# Changing a nanobody against prefoldin subunit alpha

Target, archaeal prefoldin subunit alpha: MATNQEQFEVLAAEANYHQRYAQDIQNQMQALNQVEAEMDRTLQALASLKDGKSSMFNIGSGVFVRGELKQVNRLMLNVGANVMVEKDPAGATEFLNEKKKELADARQELLQSMHAISSRLKEIDDEARRILKSERRE

Starting nanobody (numbered sequentially, not by an antibody scheme): EVQLQASGGGLVQAGGSLRLSCAASRSILMIRTMGWYRQAPGKQRELVASINKKGNTNYPDSVKGRFAISRDNAENTVYLQMNSLKPEDTAVYYCNTENYVGQDFWGQGTQVTVSS

Co-folded model of the target and the binder:
């Protein structure tokens, strides 16, 4: 039969485990938001692409060069594993929208995990409070 | 804190079989694809098999029909069944996961050696 102190130690260890897992989920939600924001900016840029548009191109370390866009109907996309494919702006838009749908599914999965963690943390807290009440009545 | 733990490699005779497994740490969230890559001495790492969360698979021609990848989503574990092994399959085999935000995670690798 475990002592009350041993029971609290088990509950605290489990709570710490779930709190760390919750922090990992929060970090991944932030990463998801950043990737989605980047995709939204890219979708906006795709909508305004045209030949001859003047742009500043970052060539590294804060050095920019002026240039004009050419052949904007022939975009090169990295579709994973360093595989490059050519698409027009409509095809690139479709690709990004499919990726955003995948992000929405992933976000839903993370939210479900967070709800489960919150419920478990509440159960742990309730059990710890029950143990304290039984001690005070003795 | 090993994020990907691969096992199942070893020495096997040509024509034989091996089964590799790789378990992903709970800390790797939002896994989209899991896969196996291999690298022989002096060669570039190449895809051997990949599988997405829905079970869709991809194999290069060099292993198609001989290798089978499978995935246990509940355990975040990927398996590679390698049949009809050839000496050309000798390599270090690495498991990989890619999550929905484009992060890759790699295991340390397991040696597979196929003797003639």

Every structure and binding effect here was computed rather than measured.

## R26K/Y100W

As a variant of the starting design, the first incumbent, R26K/Y100W was a weaker predicted binder. It swapped one positive side chain for another in CDR1 and enlarged an aromatic ring in CDR3. Neither design could be placed reliably on the target, so contacts offered no explanation.

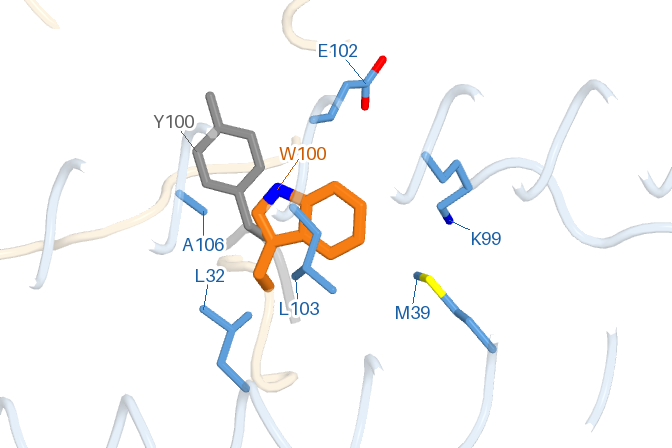
Y100W near target L32, M39, K99, E102, L103 and A106, with the old side chain gray, the new one orange and target residues blue. Only one of the repeated predictions is pictured each time, with dashes for its possible hydrogen bonds; the text follows the consensus of the predictions, so the two can differ.

## Q103L

With Q103L, the binder was expected to bind less avidly. A polar amide in CDR3 became a hydrophobic side chain, but the binding geometry remained too uncertain to say why. The starting design stayed the incumbent.

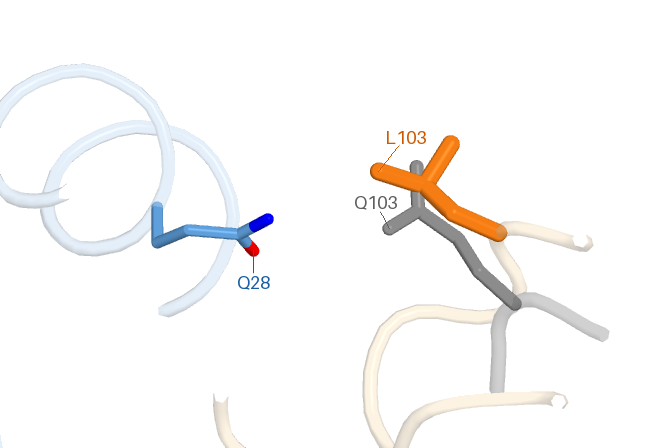
Q103L with target Q28.

## I28Y

Should I28Y be adopted, the prediction ran, the target would be held more tightly. Unlike its parent, this mutant settled into a credible position, with the new CDR1 tyrosine against target Q28. A broad ring can lie along a glutamine side chain, which may have helped seat the loop. The mutant became the incumbent.

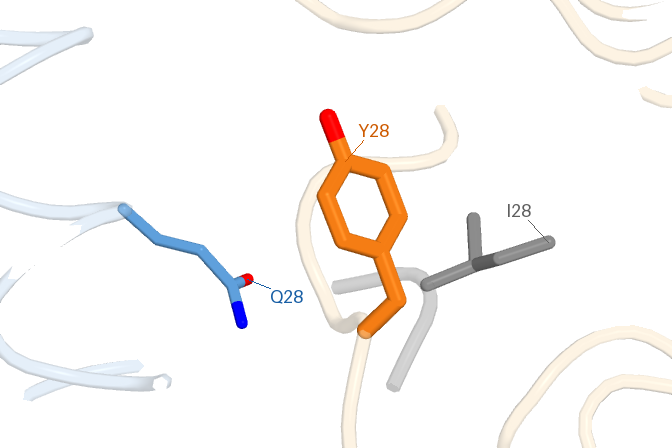
I28Y with target Q28.

## M30L/N56K/V101I

M30L/N56K/V101I rendered the binder more potent at binding in the model. In CDR1, L30 kept the methionine's backbone hydrogen bond and packing with target Q28, but not its contact with target L32. In CDR3, valine had touched target A31 and V35, whereas isoleucine touched only V35. CDR2 position 56 made no lasting contact either way. The contacts did not explain the gain, and all three changes were carried forward.

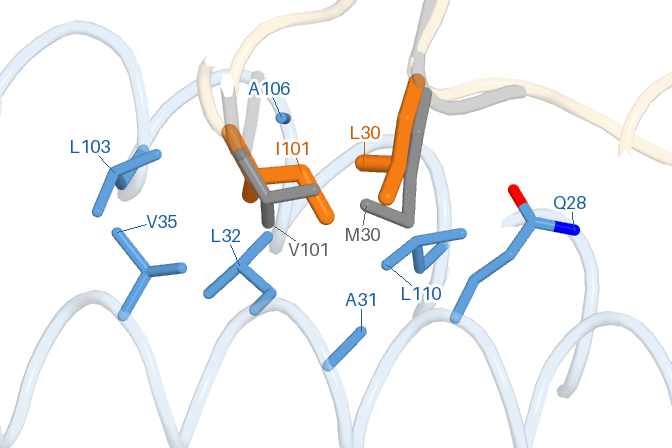
M30L and V101I among target Q28, A31, L32, V35 and L110.

## R32K/Q103D

The predicted affinity for R32K/Q103D was improved. Like the arginine before it, CDR1 K32 formed a salt bridge with target E102 while lying near the like charge of target K99. Binder position 103 stayed clear of the target. With the contacts unchanged, the source of the benefit was unclear, and the pair entered the incumbent together.

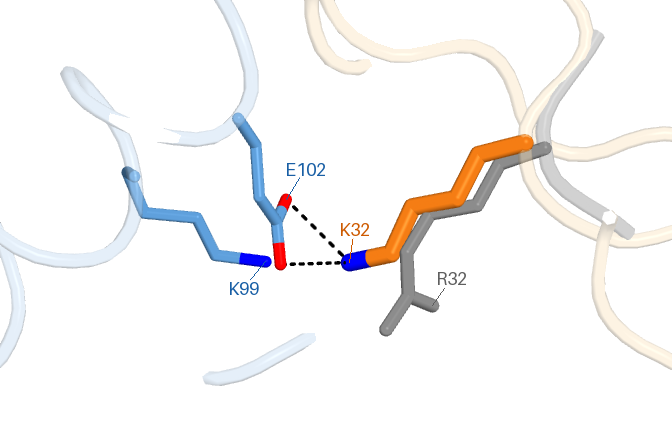
R32K with target K99 and E102.

## S27D/L29W

As a variant of the incumbent, S27D/L29W was a far weaker predicted binder. In CDR1, S27 had nestled against target Y21 and D24, hydrogen-bonding to D24 and, through the backbone, to Q28. Binder L29 had rested on target I25 and L110, with another backbone bond to Q28. The mutant could no longer be placed reliably. Aspartate may have repelled target D24, or tryptophan may have fitted the leucine's site poorly. Both were dropped.

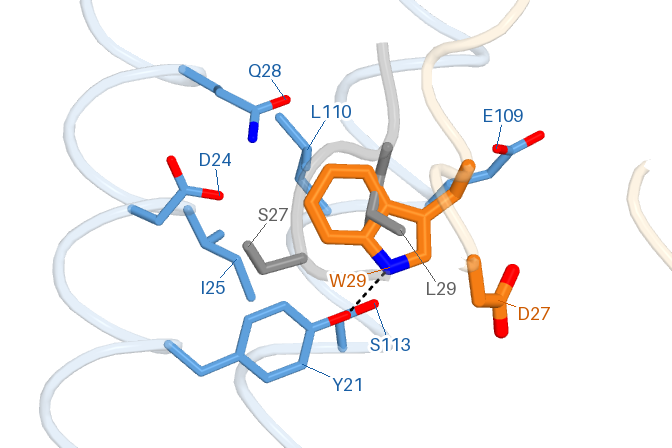
S27D and L29W near target Y21, D24, I25, Q28 and L110.

## Y28S/L29A/Y100W

With Y28S/L29A/Y100W, the binder was expected to bind far less avidly. Binder S28 only grazed target Q28, and A29 touched target E109 and L110, giving up I25 and the backbone bond to Q28. Binder Y100 had lain on target E102 and A106, whereas W100 spread over L32, M39, K99, E102 and L103.

The binder shifted, gaining contacts elsewhere but losing hydrogen bonds from its R26 and S27 to target Y21 and D24. The new contacts apparently could not replace the CDR1 grip, and the incumbent stood.

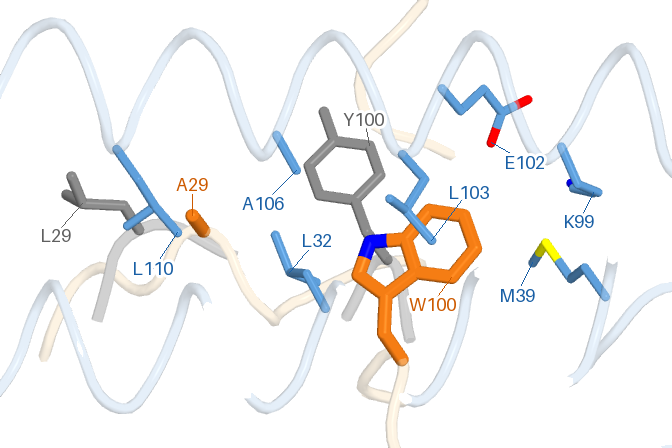
Y100W and L29A near target L32, M39, K99, E102, L103 and L110.

## R26W

Should R26W be adopted, the target was predicted to be held far more weakly. CDR1 R26 had made a backbone hydrogen bond to target Y21. Tryptophan lay against target Y17 and Y21 but lacked that bond. Aromatic packing seemingly did not make up for the lost bond or positive charge, so arginine stayed.

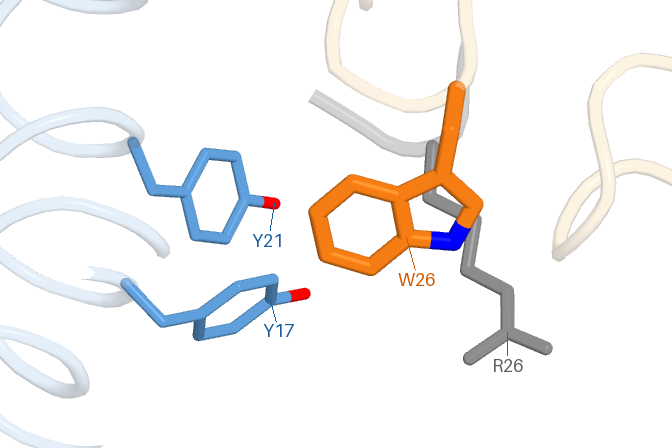
R26W with target Y17 and Y21.

## T33I/N99T/D104E

T33I/N99T/D104E rendered the binder more potent in predicted binding. Neither CDR1 position 33 nor CDR3 positions 99 and 104 touched the target consistently, before or after. Binder I101 even lost a contact with target A31 that it had by then acquired. An effect on loop shape was possible, but the contacts did not explain the gain. All three joined the incumbent.

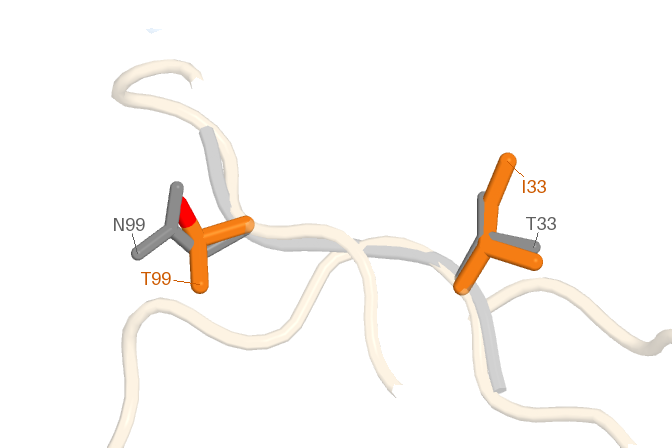
T33I and N99T, with no target residue close enough to be drawn.

## Y28D

The predicted affinity for Y28D was severely compromised. Aspartate scarcely reached target Q28, where the tyrosine had rested. Binder S27 also lost its packing against target D24, and binder L30 lost its contact with target L110. This single change suggested that the ring supported the neighboring CDR1 contacts as well as its own. Tyrosine was retained.

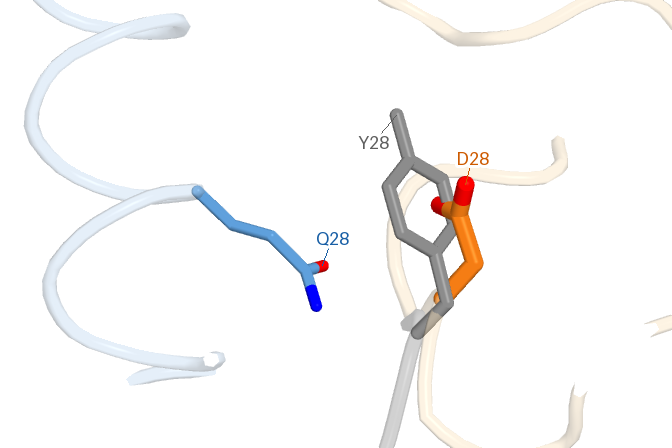
Y28D with target Q28.

## Y28N/K53R

Relative to the incumbent, Y28N/K53R was a much weaker binder in the model. Binder N28 traded the ring's packing for contact with target Y21, a hydrogen bond to D24 and a backbone bond to Q28. Meanwhile, binder S27 lost its own bonds to those last two residues. In CDR2, R53 kept the lysine's salt bridge to target E109 and added packing there, while binder K54 gained a bridge to target D105. The new polar contacts appeared to be a poor exchange, and neither change was kept.

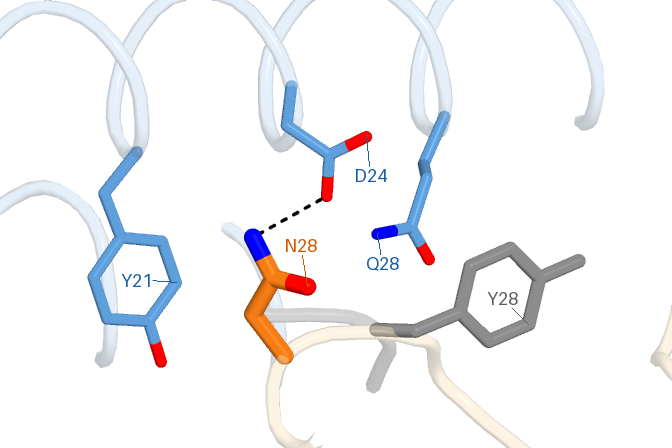
Y28N with target Y21, D24 and Q28.

## S27D/K53R/I101V

With S27D/K53R/I101V, the binder was expected to bind much less avidly. Binder D27 still touched target Y21 but hydrogen-bonded to Y17 instead of D24 and Q28, consistent with one acid avoiding another. Binder R53 still paired with target E109, and V101 added target A31 to the isoleucine's contacts with L32 and V35. Binder K54 gained a salt bridge to target D105, but binder K32 lost its bridge to E102. No single change could be blamed, and the mutant was set aside.

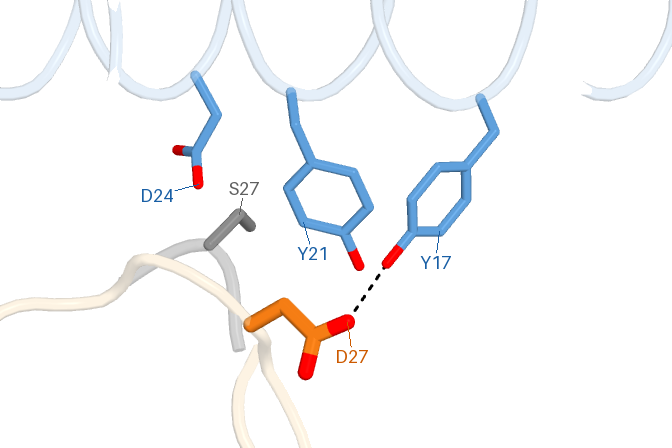
S27D with target Y17, Y21 and D24.

## Y28N/L29K

Should Y28N/L29K be adopted, the model indicated, the target would be held more weakly. Binder N28 only brushed target Q28. Binder K29 kept the leucine's backbone bond to target Q28 and its contact with L110, but exchanged packing against I25 for a hydrogen bond to Y21. As with Y28D, binder S27 and L30 lost packing against target D24 and L110, respectively, again suggesting a supporting role for the ring. The incumbent remained.

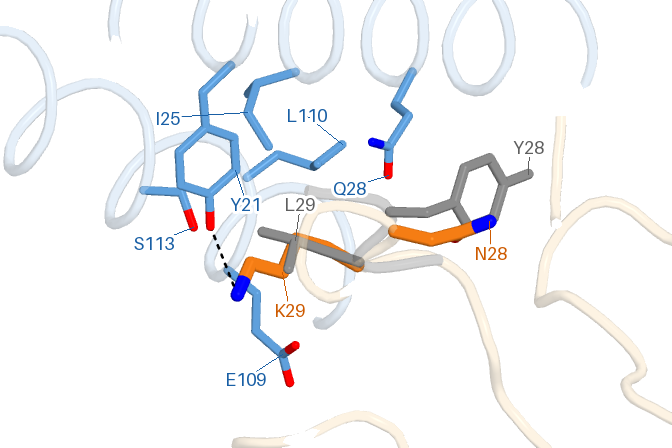
Y28N and L29K near target Y21, I25, Q28 and L110.

## K53R

K53R alone rendered the binder far less potent in predicted binding. Arginine preserved the salt bridge to target E109 and added packing, while binder R26 gained a bridge to target D24. Yet binder S27 lost its hold on target D24 and Q28, just as in Y28N/K53R. The larger side chain in CDR2 may have nudged CDR1 out of register, showing how a conservative change can act at a distance. Lysine stayed.

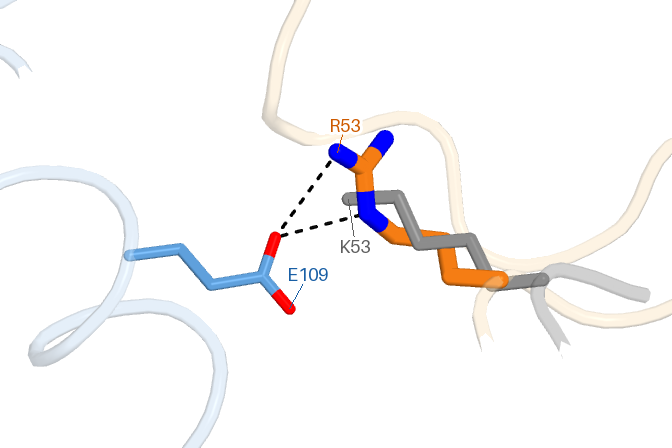
K53R with target E109.

## L30P/Y100K/I101F

The predicted affinity for L30P/Y100K/I101F was badly compromised, and no reliable binding position emerged. Binder L30 had touched target Q28 and L110 and made a backbone hydrogen bond to Q28, while binder Y100 and I101 had covered target E102, A106, L32 and V35. Proline lacks a backbone NH, lysine lacks a ring, and phenylalanine is bulkier than isoleucine. Any of these could have upset the fit, and all were discarded.

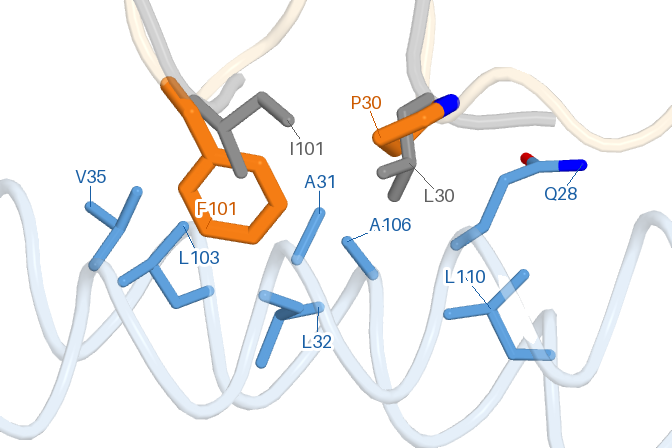
L30P and I101F, laid onto the earlier design's pose, near target Q28, A31, L32, V35 and L110.

## L30I/Y100F

As a variant of the incumbent, L30I/Y100F was a far weaker predicted binder. These modest changes left no trustworthy pose to compare with the contacts of binder L30 and Y100. Isoleucine branches closer to the backbone, which might have disturbed the bond to target Q28, and phenylalanine removed a hydroxyl from a ring beside target E102. Their effects could not be separated, and neither was kept.

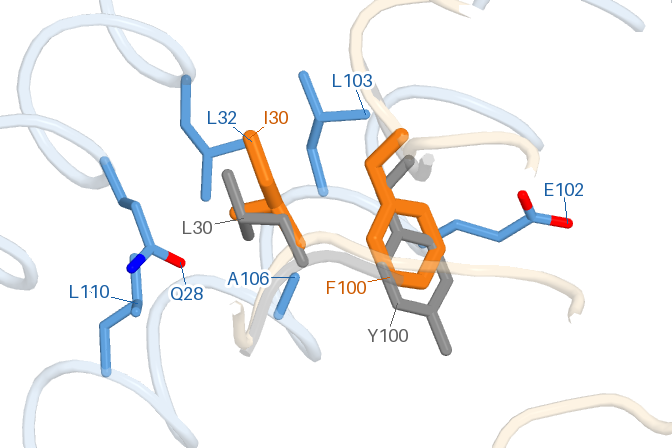
L30I and Y100F near target Q28, E102, A106 and L110.

## The final design and what the target wants

The best design carried I28Y/M30L/R32K/T33I/N56K/N99T/V101I/Q103D/D104E. It was predicted to bind far better than the start, with moderate confidence in its interface.

Final sequence: EVQLQASGGGLVQAGGSLRLSCAASRSYLLIKIMGWYRQAPGKQRELVASINKKGKTNYPDSVKGRFAISRDNAENTVYLQMNSLKPEDTAVYYCNTETYIGDEFWGQGTQVTVSS

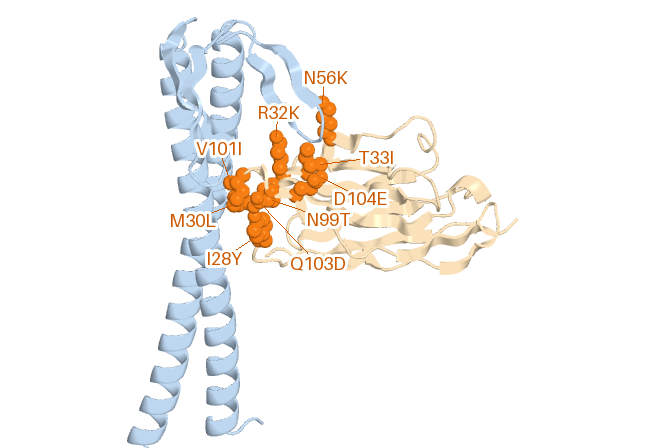
The final complex, with the target pale blue, the binder pale orange and side chains that differ from the start as orange spheres.

The predictions favored a CDR1 fitted closely to the target's helices, with backbone hydrogen bonds from binder R26 to target Y21 and from binder positions 27, 29 and 30 to target Q28. They favored a small serine at 27 to bond with target D24, tyrosine at 28 against Q28, and leucines at 29 and 30 over the hydrophobic I25 and L110. Binder lysines at 32 and 53 paired with target E102 and E109. In CDR3, tyrosine at 100 covered target E102 and A106, and aliphatic I101 met L32 and V35.

The clearest changes to avoid, each tested alone, were R26W, Y28D and K53R, with Q103L a smaller, unexplained loss. Aspartate at binder position 27 and replacements for L29, L30 or Y100 were disfavored only in combinations. Overall, the predictions favored preserving the CDR1 hydrogen bonds and packing over adding contacts at their expense.